Substitutions in a nanobody against a DUF4440 protein

The target is a DUF4440 domain-containing protein from Bacteroidota, possibly one domain of it.

Target sequence: MYCKDGMILPPGADIIKGREAIKQRWILPEGVSVPYHKITPTEISVKDNWAYDVGYYEGTSIKRNGDKVKFKGKYVIVWKKEDDDWKIYADAWNGIN

Starting nanobody, numbered sequentially: QVQLQESGGGLVAAGGSLRLSCAASGNVYGILAEGWYRQAPGKERELVASILSGVVTNYADSVKGRFTISRDNAKNTVYLAMASLKPEDTAVYYCAALVRVPVDPGGGDFRPTKYWGQGTQVTVSS

Here is the predicted structure of the unmutated complex.
């Protein structure tokens, strides 16, 4: 769940702001699946109504032709307490070779 | 997909205790946060407690000091220990998980998605 003014910072793209713009982004190609995805937080801290979470992600996808592709990366998530509930204010990520 | 199964609800006398469990299954390693919510008859669903990355807890003012959220990482299970229960705590309690779902085959894009359990009734008698 994103804050009303939440944003994402994807690799190779501009910042995307707002729940509606963020929701419209996803298209998984036909015949492609991601059966495995894991996050590994390394640091999380809270200051008043703000929190940040820094960590790694990894996963495996299966392409249409059946090939398995491994991916991994790192992320920062900034949380904001909005309406007494923690919501994502910003999510930034990029890959690791 | 993540599936959530609550258990541990029931009828209890005021001042009593209950422990709710929420077992997660499926693609559970992408869970960013979990929470317990409740909805009493005629009222909106409200946050009771949440836990970010299994570490950072948050509680509604009405339950602070009486309820404790915790997580067993090995079992992918979240608990709500409820003590000093009051009739005002009567509600259907829902478990929720926020999952970072990949939406790109190369791992280049993600969509946080909230999954809900079916709820478990807690009734506190006077």
């Amino acid at each position: 769940m994103y804050c009303k003014d939440g944003m994402i910072l994807p690799p190779g793209a501009d910042i995307i702001k707002g729940r509606e713009a963020i929701k419209q982004r996803w298209i998984l190609p036909e015949g492609v699946s991601v059966p495995y995805h894991k996050i590994t937080p390394t640091e999380i801290s809270v200051k008043d109504n703000w929190a940040y979470d820094v960590g790694y992600y990894e996963g495996t996808s299966i392409k249409r032709n059946g090939d398995k592709v491994k991916f991994k990366g790192k992320y920062v998530i900034v949380w904001k307490k909005e309406d007494d509930d923690w919501k994502i204010y910003a999510d930034a990520w990029n890959g690791i070779n | 997909q993540v599936q959530l199964q609550e258990s541990g609800g029931g009828l209890v006398a005021a001042g009593g205790s209950l422990r709710l469990s929420c077992a997660a299954s499926g693609n559970v390693y992408g869970i960013l946060a979990e929470g317990w919510y409740r909805q009493a008859p005629g009222k909106e669903r409200e946050l009771v407690a949440s836990i970010l990355s299994g570490v950072v807890t948050n509680y509604a003012d009405s339950v602070k000091g009486r309820f404790t959220i915790s997580r067993d990482n090995a079992k992918n299970t979240v608990y709500l220990a409820m003590a000093s229960l009051k009739p005002e705590d009567t509600a259907v309690y829902y478990c929720a998980a926020l999952v970072r779902v990949p939406v790109d085959p190369g791992g280049g894009d993600f969509r946080p998605t909230k999954y809900w359990g079916q709820g478990t009734q807690v009734t506190v008698s006077s």

All structures and binding effects here are predicted from modelled interfaces, not measured.

The starting nanobody is the first template. Its F110, in CDR3, rests against target H37, Y57 and W93, while G30 only brushes target H37 and I39, and G106 target S61 and F71. Is the G30Y, G106L, F110L variant a gain or a loss for binding?

Prediction: A large loss. No reliable complex emerges. Crowding at the former glycines or removal of the ring could be responsible, but the substitutions cannot be separated.

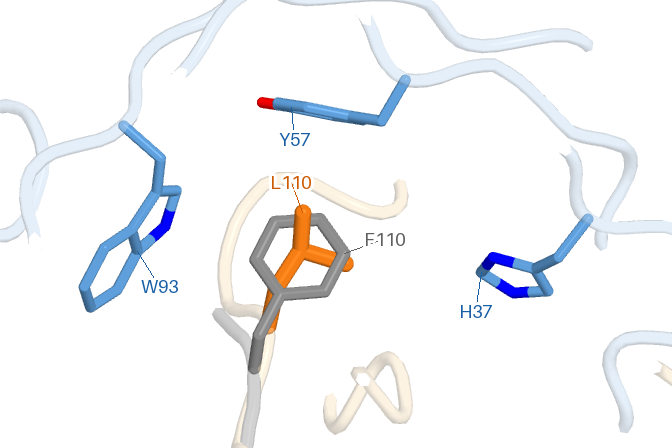
F110L beside target H37, Y57 and W93, with the old side chain gray, the new one orange and target residues blue. Only one of the repeated predictions is pictured each time, with dashes for its possible hydrogen bonds; the text follows the consensus of the predictions, so the two can differ.

G108 hydrogen-bonds through its backbone to target W93. Does G108Y bind worse than the template?

Prediction: No, about equally. The bond survives, probably because it needs no side chain. Binder residues 110 to 112 also reach target W26, without evident benefit.

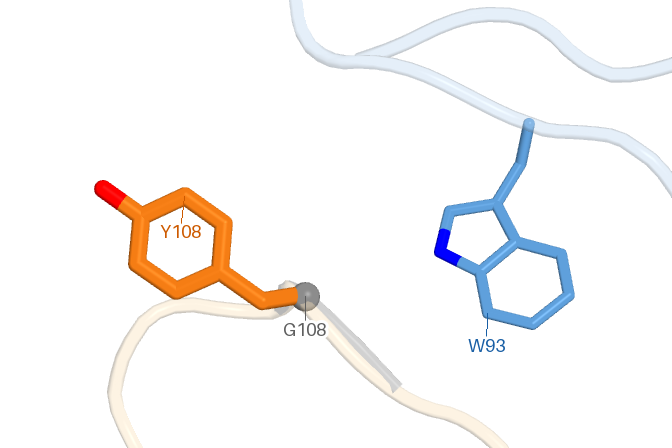
G108Y with target W93.

S50, in CDR2, hardly reaches target W86. Is binding lost with S50K?

Prediction: No, it is preserved. Lysine forms a salt bridge with target D85 and a hydrogen bond to the W86 backbone. The cost of shedding water from the charges may cancel the reward.

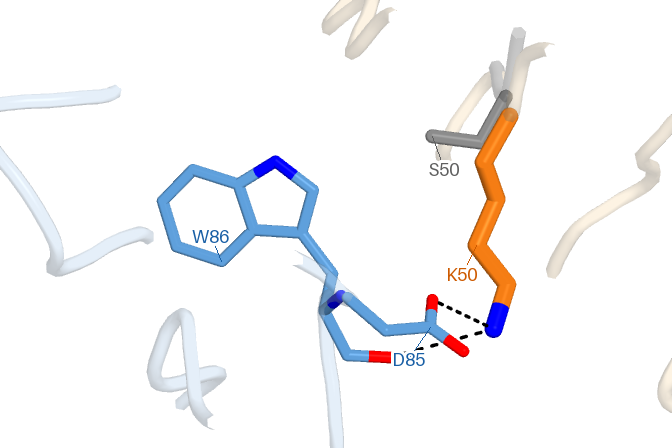
S50K with target D85 and W86.

R111 grazes target K23. Would you call R111M a gain or a loss?

Prediction: Seemingly a loss. Methionine lies against target W26, but arginine does so in other variants too, so the contacts do not explain the decline.

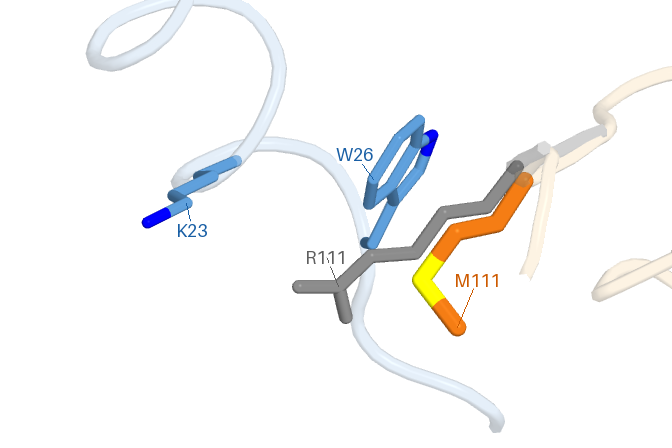
R111M with target K23 and W26.

L52 sits against target W79 and W86. D104 skims target W26 and L28, and G107 skims target Y57, F71 and W93. Is the L52M, D104A, G107F variant worse than the template?

Prediction: Yes, it is worse. M52 keeps only target W79, A104 has no steady partner, and F107 finds little to touch. Binder P105 loses its backbone bond to target S61, suggesting a displaced loop, though no single substitution can be blamed here.

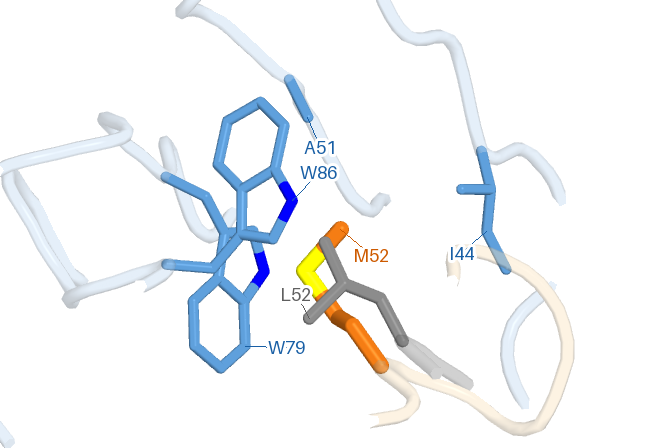
L52M with target I44, A51, W79 and W86.

F110 still has target H37, Y57 and W93 around its ring. Is binding lost with F110G?

Prediction: Yes, binding declines. Glycine gives up all three contacts and only brushes target W26. The ring probably fills space among these aromatic residues.

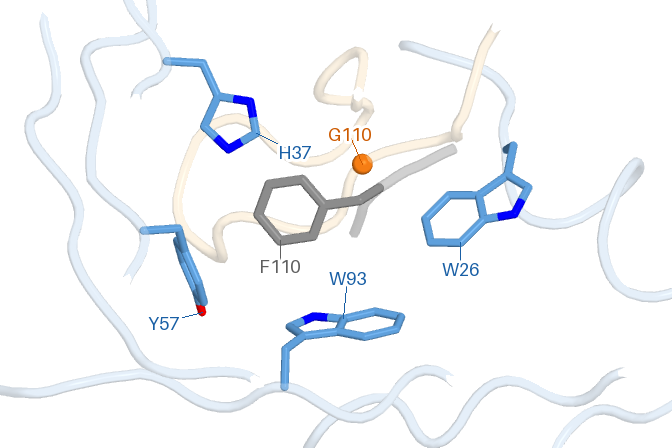
F110G with target W26, H37, Y57 and W93.

P102 leans on target V34 and H37. Is P102L a gain or a loss?

Prediction: Seemingly a loss. Leucine keeps target V34 but trades H37 for F71. Proline restricts the backbone, so it may also help shape CDR3.

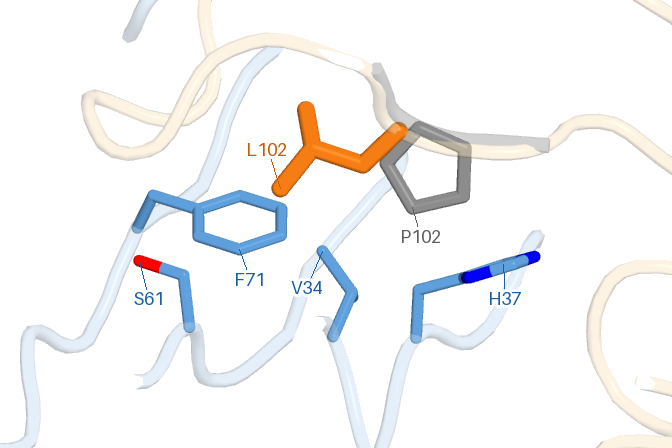
P102L with target V34, H37, S61 and F71.

R100 contacts target H37 and I39, bonds to H37 through its backbone, and forms a salt bridge with target D91. Is R100Y worse than the template?

Prediction: No, it is equivalent. Tyrosine keeps the backbone bond, touches target I39 and I77, and hydrogen-bonds to D91. In this setting a neutral partner for D91 appears sufficient.

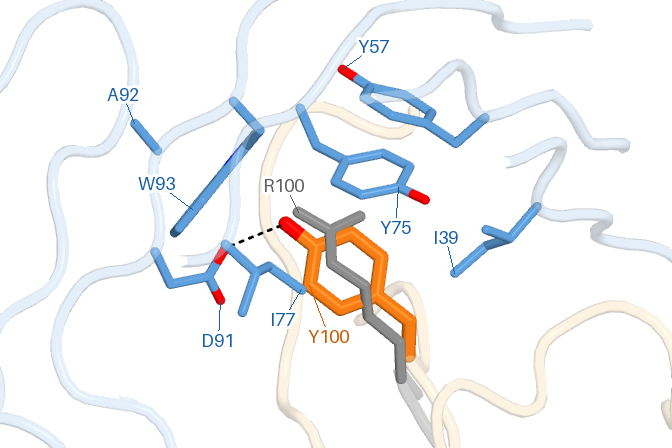
R100Y with target I39, Y57, Y75, I77, D91, A92 and W93.

S50 remains at the fringe of target W86. Is binding lost with S50M?

Prediction: No, it holds steady. Methionine settles against target W86 while binder L52 loses that contact, so one may simply replace the other. Neither charge nor hydrophobic bulk seems to pay here.

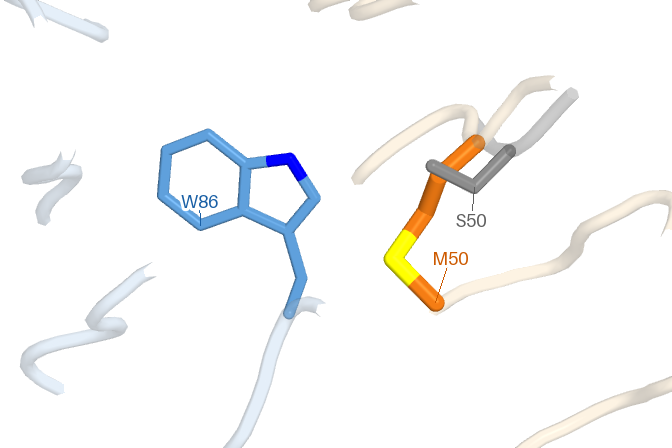
S50M with target W86.

G107 lies loosely beside target Y57, F71 and W93. Is G107F alone a gain or a loss?

Prediction: Seemingly a loss. The ring merely grazes target P11, and binder P105 loses target V32 and its bond to S61. That bond also vanishes in the earlier variant containing G107F, suggesting that bulk here distorts the loop.

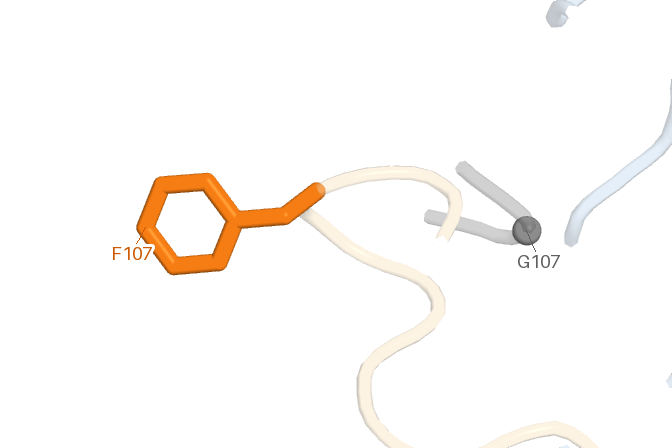
G107F, with the old binder laid onto the new pose and no target residue close enough to draw.

V103 rests on target W26. Is V103L worse than the template?

Prediction: No, it is better, and V103L joins the template. Leucine keeps target W26, while binder F110 gains target I77 and I88. Binder R100 gains target Y57 but loses its D91 salt bridge, and G108 loses its bond to target W93. The longer side chain may reseat CDR3 for better hydrophobic packing.

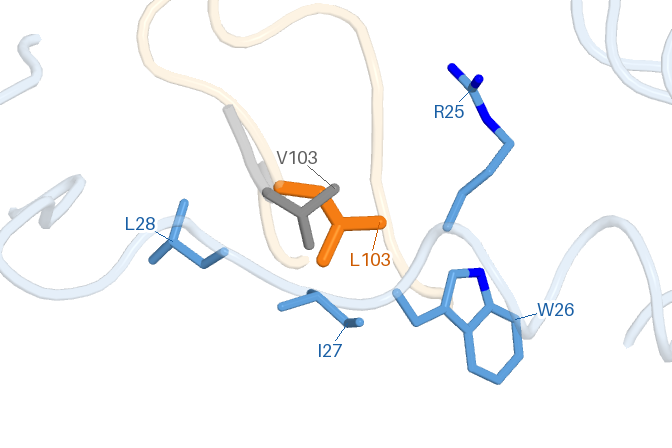
V103L with target R25, W26, I27 and L28.

S53 hydrogen-bonds to target D53. V56 contacts target I44, V46 and W86, and P112 contacts target M1, Y2, W26 and I88. Is binding lost with S53R, V56I and P112Y together?

Prediction: No, it improves, and all three are carried forward. R53 forms a salt bridge with target D53, hydrogen-bonds to target Y75 and the I39 backbone, and lies along P41 and I44. I56 keeps target I44 and W86. Y112 keeps target Y2 and I88 and hydrogen-bonds to D91. Giving both target aspartates long polar partners plausibly helps, but the credit cannot be divided.

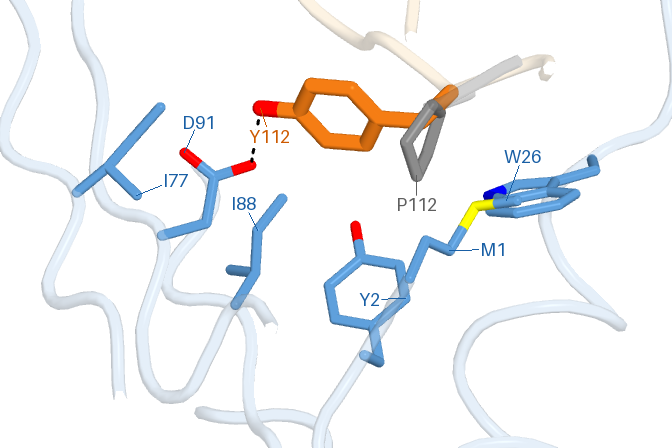
P112Y with target M1, Y2, W26, I77, I88 and D91.

L52 contacts target W79 and W86, L103 contacts target W26, and G107 brushes target Y57 and F71. Is the L52F, L103P, G107D variant a gain or a loss?

Prediction: A large loss, with no dependable pose. A bulkier ring, a constrained backbone and a new charge could each disturb the fit.

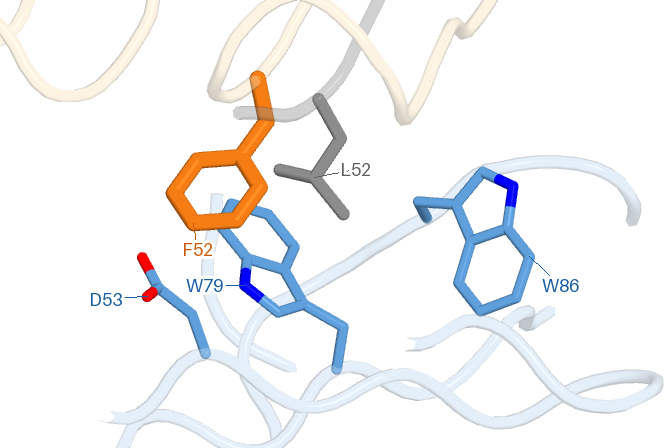
L52F with target D53, W79 and W86.

P105 touches target V32 and K63, and its backbone bonds to target S61. Is P105A worse than the template?

Prediction: No, it is better, and P105A enters the template. Alanine gives up target V32 but keeps K63 and the S61 bond. Binder D109 gains target I27 and Y112 gains M1, while L103 leaves W26. A small, less constrained residue may let the loop settle.

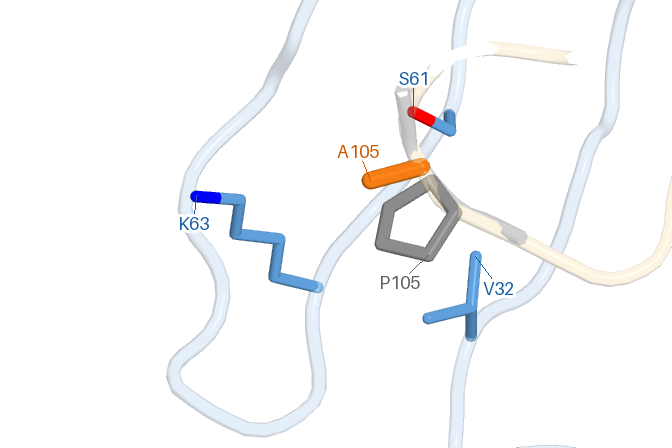
P105A with target V32, S61 and K63.

R100 now hydrogen-bonds to target H37 and lies against H37 and Y57. Is binding lost with R100Y on this template?

Prediction: Yes, it falls sharply. Tyrosine contacts target H37, K38, I39 and Y57 but misses D91, which binder Y112 engages in this template. Binder G30 loses its backbone bond to H37. A ring that once fitted may now crowd this strand, so tolerance seems to depend on the neighbors.

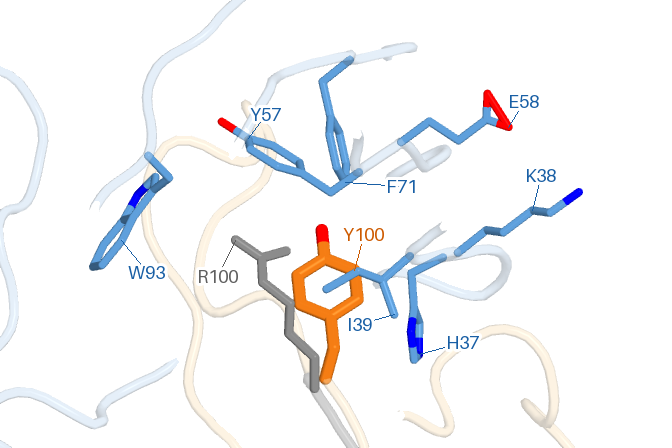
R100Y with target H37, K38, I39, Y57, E58, F71 and W93.

N27, in CDR1, only just reaches target V34 and P35. Is N27M a gain or a loss?

Prediction: Seemingly neither. Methionine lies along target P35, Y36 and H37, but binder G30 loses its backbone bond to H37. The two effects may cancel.

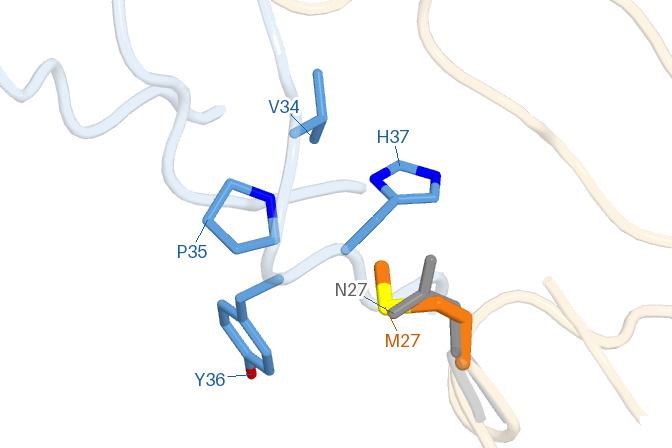
N27M with target V34, P35, Y36 and H37.

F110 now rests mainly on target W93. Is F110I worse than the template?

Prediction: Yes, far worse. Isoleucine still touches target W93, and binder R100 regains its D91 salt bridge, but G30 and R100 both lose hydrogen bonds to target H37. As with glycine, the flat ring seems to be missed, perhaps because it also positions its neighbors.

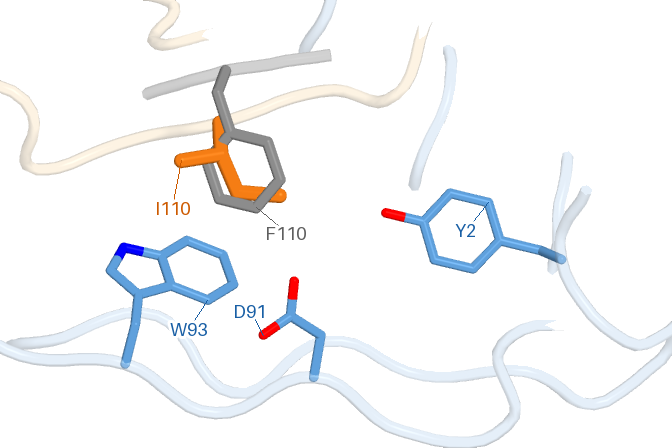
F110I with target Y2, D91 and W93.

R53 pairs with target D53 and bonds to Y75 and the I39 backbone. G106 grazes target Y57 and F71, and F110 meets target W93. Is binding lost with R53Q, G106D and F110Y?

Prediction: Yes, binding declines. Q53 hydrogen-bonds to target D53 and Y75 but lacks the salt bridge and the I39 bond. D106 makes little contact, while Y110 keeps target W93 and adds a bond to D91. Losing the arginine is a plausible cause, though it is not isolated.

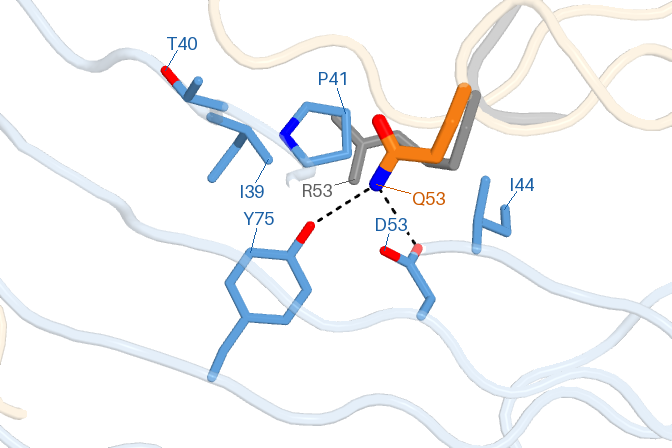
R53Q with target I39, T40, P41, I44, D53 and Y75.

Y29 lies on target K38 and pairs backbones with target I39. L52 contacts target W79 and W86, and A105 touches target K63 and bonds to S61. Is the Y29H, L52F, A105T variant a gain or a loss?

Prediction: A large loss. H29 keeps the old contacts, T105 adds target V32, and F52 trades target W86 for A51. Binder R53 loses its bonds to target I39 and Y75. The ring at 52 may displace it, and both L52F variants fare very poorly, but neither tests that substitution alone.

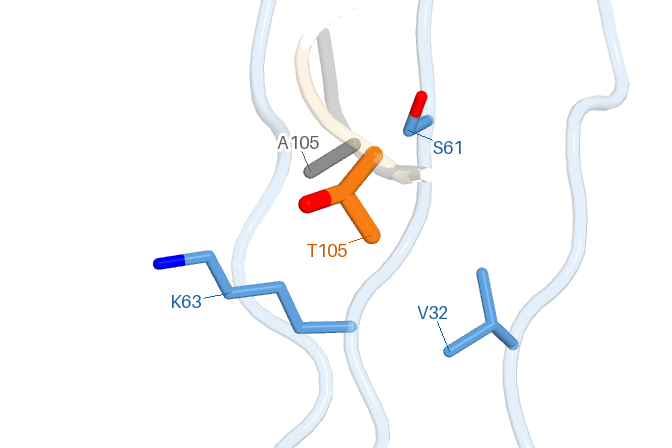
A105T with target V32, S61 and K63.

The best design carries S53R, V56I, V103L, P105A and P112Y. It has a confidently modelled interface and is predicted to bind far better than the start.

Final nanobody: QVQLQESGGGLVAAGGSLRLSCAASGNVYGILAEGWYRQAPGKERELVASILRGVITNYADSVKGRFTISRDNAKNTVYLAMASLKPEDTAVYYCAALVRVPLDAGGGDFRYTKYWGQGTQVTVSS

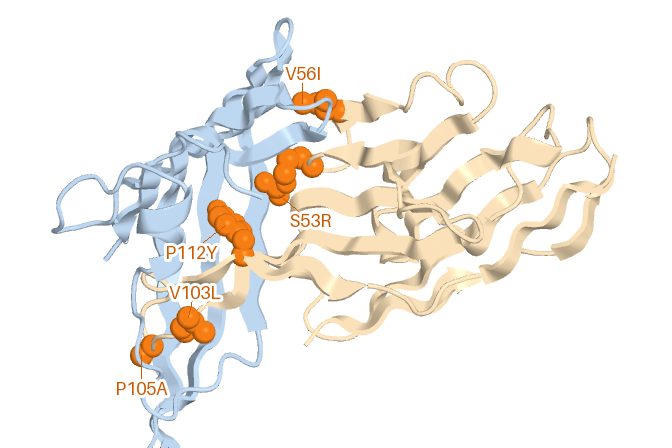
The whole final complex, with the target pale blue, the binder pale orange and side chains that differ from the start as orange spheres.

The predictions favor a binder that pairs backbones with target H37 and I39 through positions 30 and 29, and covers target W79 and W86 with aliphatic side chains, here L32, L52, I56 and L98. They favor arginine at 53 facing target D53 and tyrosine at 112 facing target D91, although these arrive together with I56.

In CDR3, they favor phenylalanine at 110 against target W93, arginine at 100 and proline at 102 near target H37, leucine at 103 near target W26 and I27, and alanine at 105 with its backbone bonded to target S61. They argue against bulk at 107, removing the ring at 110, methionine at 111, tyrosine at 100 in the remodelled loop and, less certainly, a ring at 52. Larger side chains at 27, 50 and 108 bring no predicted gain.